# Mutating a nanobody against a DUF3298 protein

The target is a DUF3298 domain-containing protein from *Pseudomonas plecoglossicida*.

Target sequence: MKITKADIEGDFLNVVAEGYFFGHGAGSAANRVISVNLNLKTGEPVEFKDLFRAGYIKPINQLTASRLSSQIPDHWFETVTDDQCYYFDSSYLNLCFSEYGVASGANGNVTVSIKIKDLRGFVSLNGPLAFAF

Starting nanobody, numbered sequentially rather than by an antibody scheme: QVQLVESGGGLVQAGGSLRLSCAASGSLSGILYMGWYRQAPGKERELVAAIFSVGGLIYYADSVKGRFTISRDNAKNTVYLQMNSLKPEDTAVYYCAAFDYITLLRYWGQGTQVTVSS

Folding the sequences together gives this model.
Amino acid sequence: MKITKADIEGDFLNVVAEGYFFGHGAGSAANRVISVNLNLKTGEPVEFKDLFRAGYIKPINQLTASRLSSQIPDHWFETVTDDQCYYFDSSYLNLCFSEYGVASGANGNVTVSIKIKDLRGFVSLNGPLAFAF
Amino acid sequence: QVQLVESGGGLVQAGGSLRLSCAASGSLSGILYMGWYRQAPGKERELVAAIFSVGGLIYYADSVKGRFTISRDNAKNTVYLQMNSLKPEDTAVYYCAAFDYITLLRYWGQGTQVTVSS
């Protein structure tokens, strides 16, 4: 695994790491992506669910599917989970999907970017994205 | 496994300076950052400063910006905290910490007392 992104926004750390595996033979390979997200003040992990108010999955799925359909019409995205791979900066919340997670291998690892301001009403006002509102 | 050995704490008058050191040993390849937490009596432990293994990224708590400087000697696997313009509010036990992003484990030193008298 190699760190490909590391950034601090306020007191929150987002790290993305990617690894490349050869699977079931010399010609088979798959990319993987993970994130580590920390509240640096407390040292505690910040899971994807901690970004949002209760009931967030449905509206976030709608936004994610809309963005994916624009860039990869043949995607097979179904839902985010409470531990969805993510990172954010001052403007965007980015969701990371490993190769084959939401689309064919021709797409590699996939990133879906959502403007943080489009998350108005869904974010937790006590959470890491509150700075934008 | 990671071992952290701290040194450099003590008693100093307000306006003075101290330098803390933390030497790391063991399996360091997954360490994302090393840094210093502090805990005053009756208060929660807080991150004071951290130095990251990537891109020269450094974090400071707002309460210490401009007064404290974190640095690293890679040859010695040692992290330093230069604490200047010390205030009584800086009085705490200071703990060196290291975080491994692969195992998600945090390692702690034994702590060193810093006392700033007025």
């Amino acid at each position: 695994m190699k760190i490909t992104k590391a950034d601090i926004e306020g007191d929150f750390l987002n790290v993305v790491a990617e690894g490349y595996f050869f699977g079931h033979g010399a010609g088979s390979a798959a990319n993987r992506v993970i994130s580590v997200n920390l509240n640096l003040k407390t040292g505690e992990p910040v899971e994807f669910k901690d970004l949002f108010r209760a009931g967030y999955i449905k509206p976030i799925n709608q936004l994610t599917a809309s963005r994916l359909s624009s860039q990869i019409p043949d995607h097979w995205f179904e839902t985010v989970t409470d531990d969805q791979c993510y990172y954010f900066d001052s403007s965007y919340l980015n969701l990371c999907f490993s190769e084959y997670g939401v689309a064919s291998g021709a797409n590699g690892n996939v990133t879906v970017s959502i403007k943080i301001k489009d998350l108005r009403g869904f974010v937790s006002l006590n959470g890491p994205l509150a700075f934008a509102f | 496994q990671v071992q952290l050995v701290e040194s450099g704490g003590g008693l100093v008058q307000a306006g003075g300076s101290l330098r803390l050191s933390c030497a790391a040993s063991g399996s360091l390849s997954g360490i994302l950052y090393m840094g210093w937490y502090r805990q005053a009596p009756g208060k929660e432990r807080e991150l004071v400063a951290a130095i990251f293994s990537v891109g020269g990224l450094i974090y400071y708590a707002d309460s210490v910006k401009g007064r404290f400087t974190i640095s690293r000697d890679n040859a010695k696997n040692t992290v330093y905290l230069q604490m200047n313009s010390l205030k009584p509010e800086d009085t705490a036990v200071y703990y060196c910490a290291a975080f491994d992003y692969i195992t998600l484990l945090r390692y702690w030193g034994q702590g060193t007392q810093v006392t700033v008298s007025s």

Every structure and outcome here is a computed prediction, not an experimental result.

## Trial 1: Tyr59→Phe

The binder's Tyr59, in CDR2, lies against target Ile8, Asp11 and Leu40 and hydrogen-bonds to Asp11. Might the Tyr59→Phe variant be expected to bind more poorly?

Yes, poorer binding is expected. Phe59 touches only Leu40, and the binder's Phe52 loses its own contact with that leucine. In this starting design, the hydroxyl's bond to Asp11 probably helps hold the ring in place.

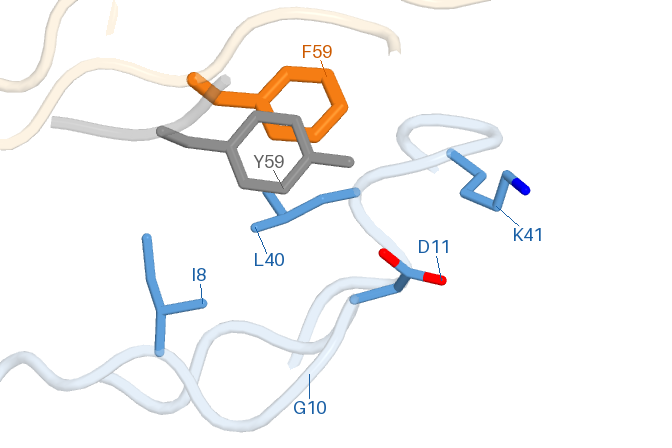
Tyr59→Phe, with the old side chain in gray, the new one in orange, and target residues including Ile8, Asp11 and Leu40 in blue. Dashes in these pictures mark polar contacts in a single prediction; the text goes by what most predictions agree on, which may be fewer bonds.

## Trial 2: Tyr101→His

In CDR3, Tyr101 rests on target strand residues Ile3 and Ala17. Is it true that Tyr101→His would leave binding unaffected?

No, predicted binding drops. His101 keeps Ile3 but loses Ala17, suggesting that a smaller, more polar ring covers this nonpolar patch less well.

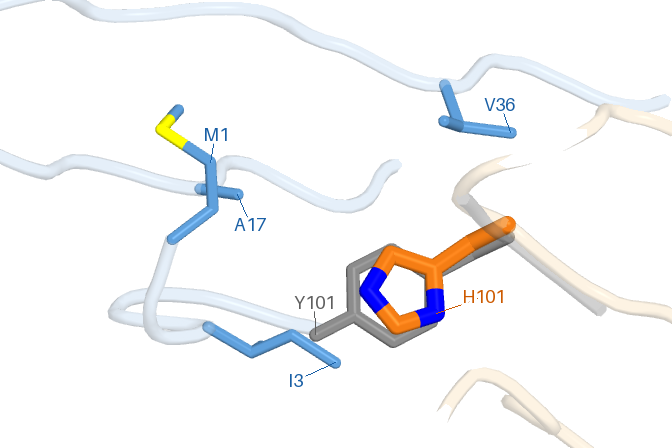
Tyr101→His beside target Met1, Ile3, Ala17 and Val36.

## Trial 3: Phe99→Ser

Phe99, also in CDR3, packs against target Val36 and Leu38. What happens to binding in the Phe99→Ser variant?

It likely goes down. Ser99 makes no lasting contact, though the binder's Leu32 picks up target Leu13. Serine is presumably too short and polar to cover the hydrophobic side chains beneath it.

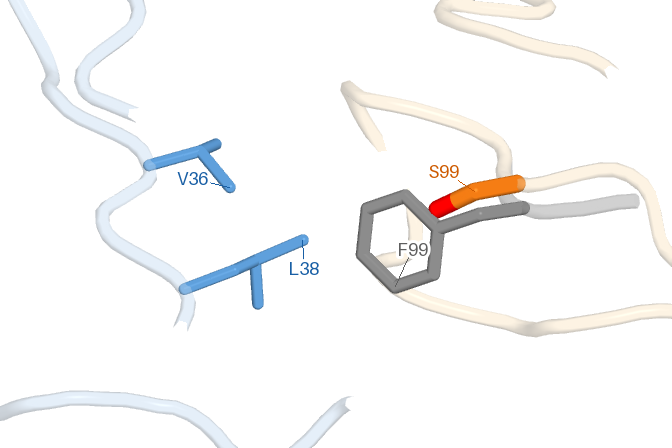
Phe99→Ser with target Val36 and Leu38.

## Trial 4: Arg106→Lys

Arg106, in CDR3, leans on target Gly43 and hydrogen-bonds to its backbone. Might Arg106→Lys be expected to weaken binding?

No; this variant should bind better, and it becomes the incumbent, the design that later mutations build on. Lys106 forms a salt bridge with target Glu44. The binder's Tyr33 now meets target Leu38 and bonds to the Gly43 backbone, while framework Tyr37 bonds to the backbone of target Thr42. Binder residues Leu47, Phe52 and Leu57 lose contact with target Leu40, Ile8 and Ala6, respectively. The new charge pair and backbone bonds appear to outweigh that lost packing.

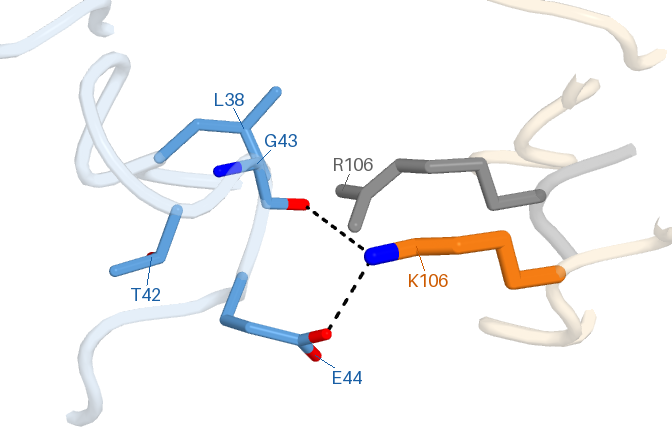
Arg106→Lys near target Leu38, Thr42, Gly43 and Glu44.

## Trial 5: Tyr101→Phe

In the new incumbent, Tyr101 touches target Ile3, Ala17 and Val36. Would Tyr101→Phe, which removes just the hydroxyl, leave binding unaffected?

No, modelled binding falls. Phe101 retains only Ile3, and the binder's Tyr33 and Tyr37 lose their bonds to the target backbone. The hydroxyl may help position the ring, though it has no evident hydrogen-bond partner on the target.

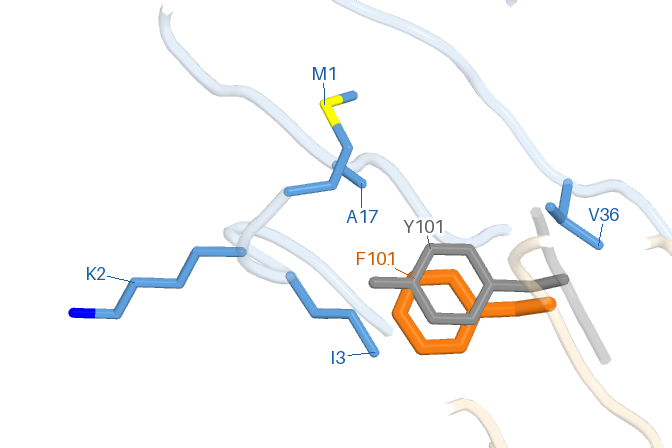
Tyr101→Phe among target residues including Ile3, Ala17 and Val36.

## Trial 6: Phe99→Trp

The binder's Phe99 now reaches target Pro45 as well as Val36 and Leu38. What happens to binding with Phe99→Trp?

It is predicted to fall sharply. Trp99 keeps Val36 and Leu38 but misses Pro45. The binder's Tyr33 leaves Leu38, and both it and Tyr37 lose their backbone bonds. The bulkier ring may push its neighbors out of position; taken with the serine result, this suggests a site sized for phenylalanine.

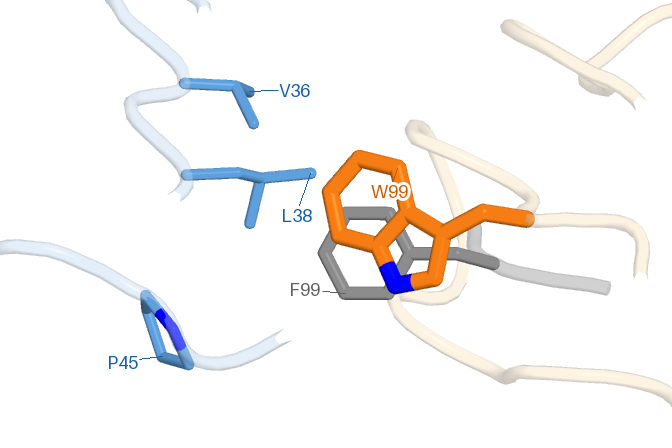
Phe99→Trp with target Val36, Leu38 and Pro45.

## Trial 7: Val54→Met

Val54, in CDR2, sits against target Ile3 and Ala6. Might the Val54→Met variant bind more poorly?

Yes, weaker binding is expected. Met54 touches the same residues, but the wider interface shifts. Some starting contacts return, including the bond from binder Tyr59 to target Asp11, while Tyr33 and Tyr37 give up their gains from trial 4. The longer side chain may change how the nanobody sits.

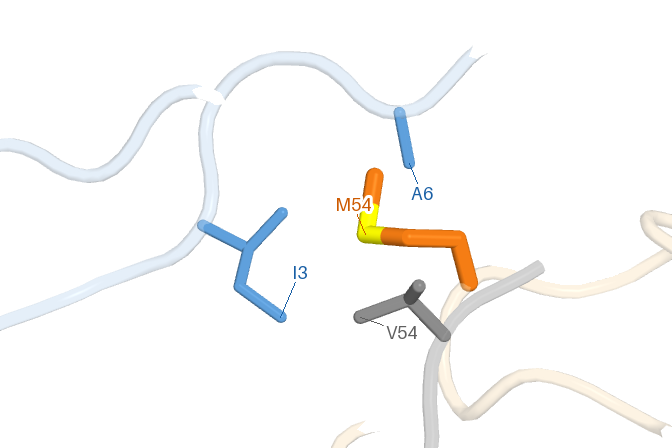
Val54→Met beside target Ile3 and Ala6.

## Trial 8: Lys106→Gln

The binder's Lys106 pairs with the negative charge of target Glu44. Is it true that Lys106→Gln would make no difference to binding?

No, computed binding drops. Neutral Gln106 only grazes target Gly43, and the salt bridge disappears along with the backbone bonds from binder Tyr33 and Tyr37. Charge probably matters, but since arginine also fares worse than lysine, shape seems to count too.

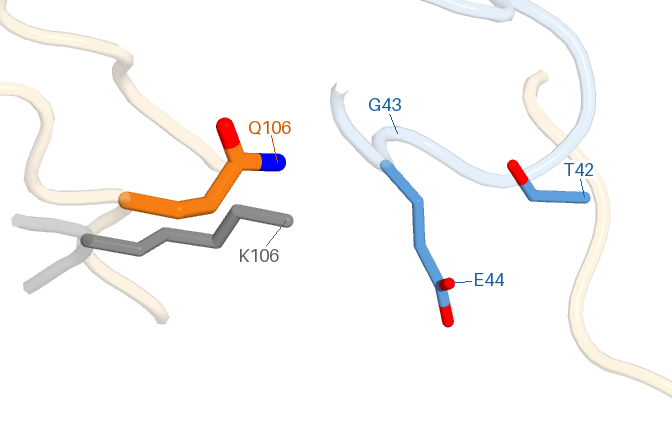
Lys106→Gln near target Thr42, Gly43 and Glu44.

## Trial 9: Tyr101→Arg

The binder's Tyr101 covers target Ile3, Ala17 and Val36. What does Tyr101→Arg do to binding?

Predicted binding falls steeply. The variant has no reliable modelled placement on the target, so its contacts are unknown. A plausible cause is the cost of burying a charge against nonpolar side chains.

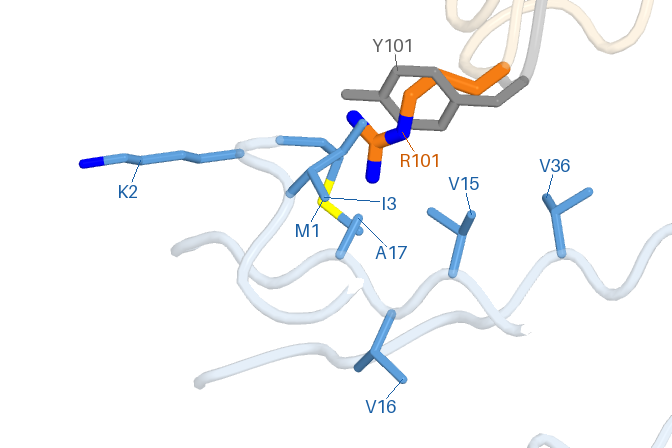
Tyr101→Arg laid onto the incumbent's pose, with target residues including Ile3, Val15, Ala17 and Val36.

## Trial 10: Ser53→Gly

Ser53, in CDR2, has no persistent contact with the target. Might Ser53→Gly be expected to weaken binding?

Yes, poorer binding is predicted. Gly53 makes no steady contact either. Some of the starting packing returns, while binder Tyr33 and Tyr37 lose their backbone bonds. Direct contacts at position 53 cannot explain this, but glycine may loosen the loop.

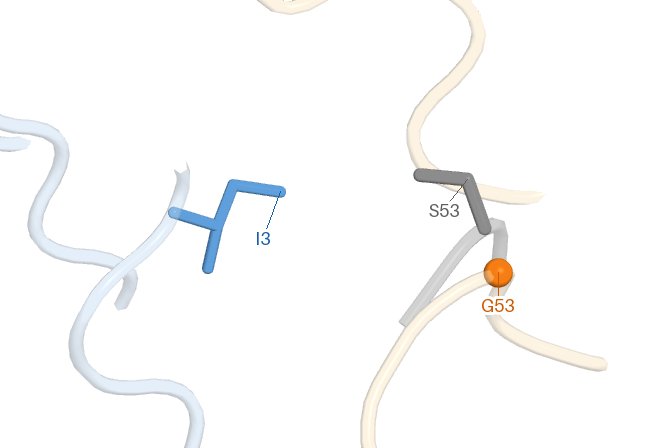
Ser53→Gly shown with target Ile3.

## Trial 11: Phe52→Arg

Phe52, in CDR2, nestles among target Leu13, Leu38 and Leu40. Would binding be unaffected by Phe52→Arg?

No, a large drop is predicted, and no trustworthy bound arrangement emerges. The leucines offer nothing to offset arginine's charge, which probably makes it a poor substitute for an aromatic ring.

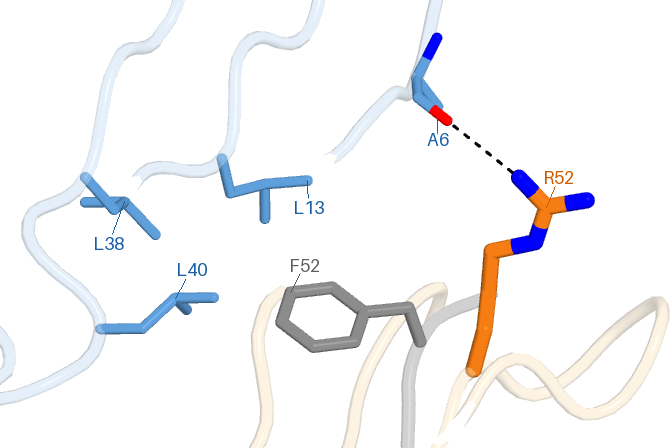
Phe52→Arg with target Ala6, Leu13, Leu38 and Leu40.

## Trial 12: Tyr33→Ile

In CDR1, Tyr33 contacts target Leu38 and Gly43 and hydrogen-bonds to the Gly43 backbone. What happens to binding in the Tyr33→Ile variant?

It likely goes down a long way. Ile33 touches target Leu13 instead. Despite some gains elsewhere, binder Tyr37, Phe52 and Val54 lose their links to target Thr42, Leu40 and Ala6, respectively. Isoleucine has neither tyrosine's reach nor its hydroxyl, and losing both seems to unsettle much of the interface.

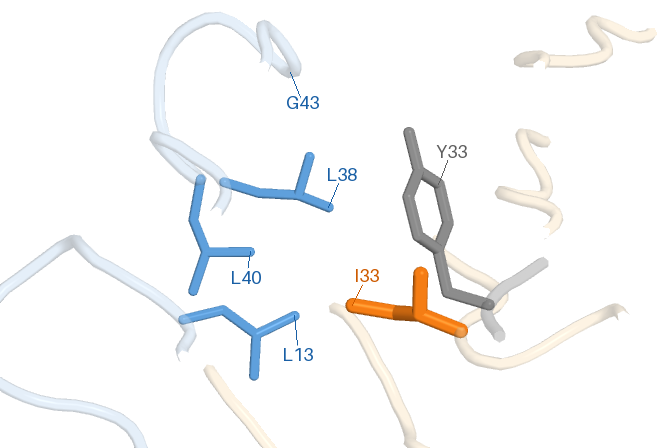
Tyr33→Ile near target Leu13, Leu38, Leu40 and Gly43.

## Trial 13: Tyr33→Phe

The same binder tyrosine rests on target Leu38 while bonding to Gly43. Might Tyr33→Phe, which keeps the ring, give poorer binding?

Yes, that is the prediction, though the loss is smaller than with isoleucine. Phe33 holds on to Leu38 but cannot bond to Gly43, and binder Tyr37 loses its bond to target Thr42. Together, these trials suggest that ring and hydroxyl each contribute.

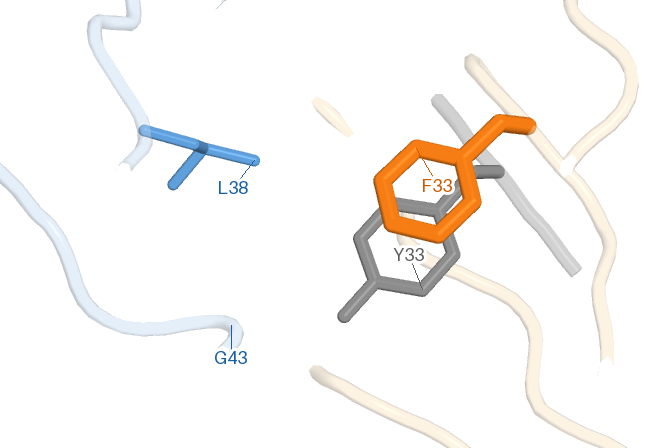
Tyr33→Phe beside target Leu38 and Gly43.

## Trial 14: Tyr59→Ile

The incumbent's Tyr59 lies against target Leu40 and Lys41, without its original bond to Asp11. Is it true that Tyr59→Ile would leave binding unaffected?

No, predicted binding rises, and Ile59 joins Lys106 in the incumbent. It touches only Leu40, so the contacts alone do not explain the gain. With no Asp11 bond to lose, unlike in trial 1, a compact aliphatic side chain may suit this leucine better.

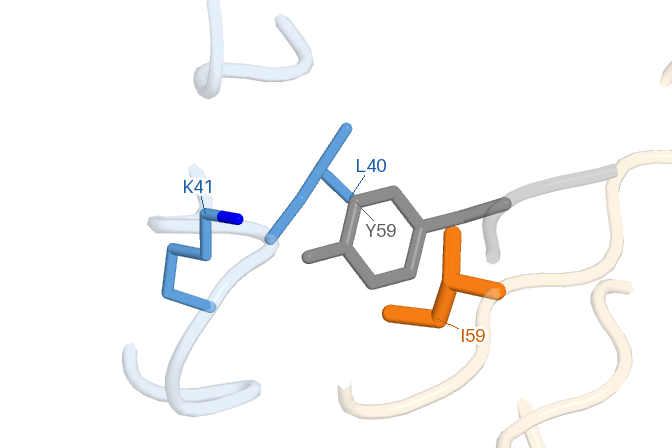
Tyr59→Ile with target Leu40 and Lys41.

## Trial 15: Tyr101→Ile

The binder's Tyr101 still spans target Ile3, Ala17 and Val36. How does binding respond to Tyr101→Ile?

It is expected to fall a great deal. Ile101 keeps Val36 and gains target Val15 but loses Ile3 and Ala17, while binder Leu32 parts from target Leu38. Hydrophobicity alone is apparently not enough for a patch that suits tyrosine's length and flat ring.

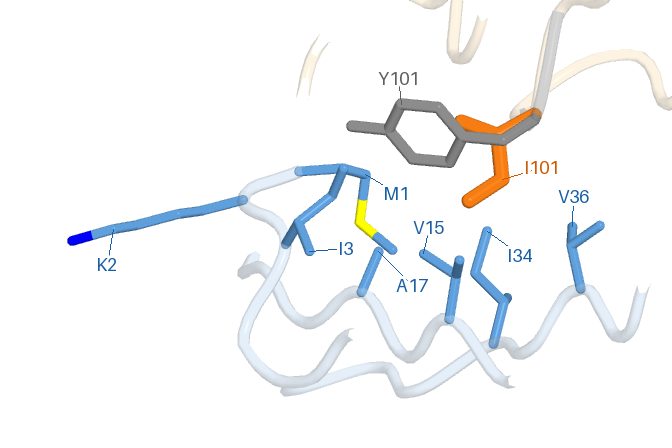
Tyr101→Ile among target residues including Ile3, Val15, Ala17 and Val36.

## Trial 16: Phe52→Tyr

The binder's Phe52 remains against target Leu13, Leu38 and Leu40. Might the Phe52→Tyr variant be expected to bind more poorly?

No; it is predicted to bind better, and it becomes the incumbent. Tyr52 meets the same leucines, preserving the aromatic packing. No new hydrogen bond to the target appears, so the contacts leave the gain unexplained.

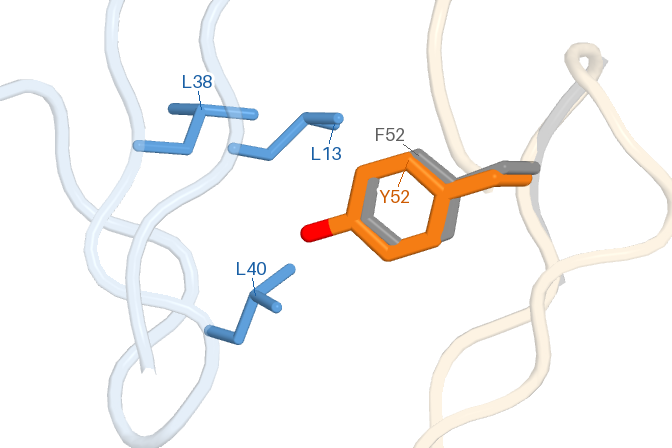
Phe52→Tyr with target Leu13, Leu38 and Leu40.

## Trial 17: Leu104→Met

Leu104, in CDR3, touches target Val36. Is it true that Leu104→Met would leave binding unaffected?

Yes, predicted binding is essentially unchanged, and the incumbent keeps leucine. Met104 reaches target Pro45 as well as Val36 with no clear benefit. Either hydrophobic side chain seems adequate here.

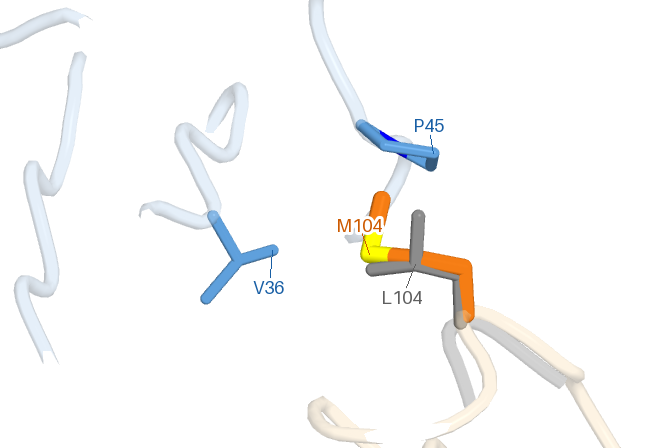
Leu104→Met beside target Val36 and Pro45.

## The resulting design: Phe52→Tyr + Tyr59→Ile + Arg106→Lys

The best design carries Phe52→Tyr + Tyr59→Ile + Arg106→Lys. It is predicted to bind far better than the starting nanobody, and its interface is modelled with confidence.

Final sequence: QVQLVESGGGLVQAGGSLRLSCAASGSLSGILYMGWYRQAPGKERELVAAIYSVGGLIIYADSVKGRFTISRDNAKNTVYLQMNSLKPEDTAVYYCAAFDYITLLKYWGQGTQVTVSS

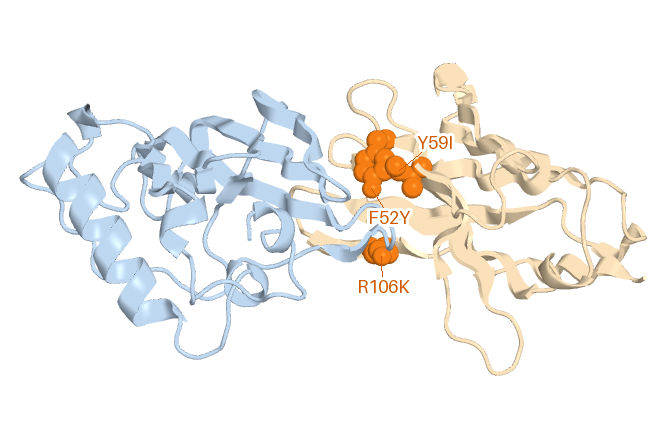
The final complex, with the target in pale blue, the binder in pale orange, and the mutated side chains Tyr52, Ile59 and Lys106 as orange spheres.

## What this target wants from a binder

The predictions favor aromatic rings over the target's hydrophobic strands: binder Tyr52 on Leu13, Leu38 and the nearby loop residue Leu40; Phe99 on Val36, Leu38 and Pro45; and Tyr101 on Ile3, Ala17 and Val36. Around these, they favor aliphatic binder residues: valine at 54, leucine or methionine at 104, and isoleucine at 59, at least alongside Lys106.

At the target's Thr42 to Glu44 stretch, the preference turns polar. Binder Tyr33 and Tyr37 hydrogen-bond to the backbone, and Lys106 pairs with Glu44. Many variants with weaker predicted binding lose those backbone bonds even when the mutation lies elsewhere, so they are worth checking after any change.

The predictions weigh most heavily against arginine at binder positions 52 or 101, isoleucine in place of Tyr33 or Tyr101, and tryptophan at 99. They also discourage removing the hydroxyl at 33 or 101, histidine at 101, serine at 99, methionine at 54, glycine at 53, and glutamine or arginine at 106.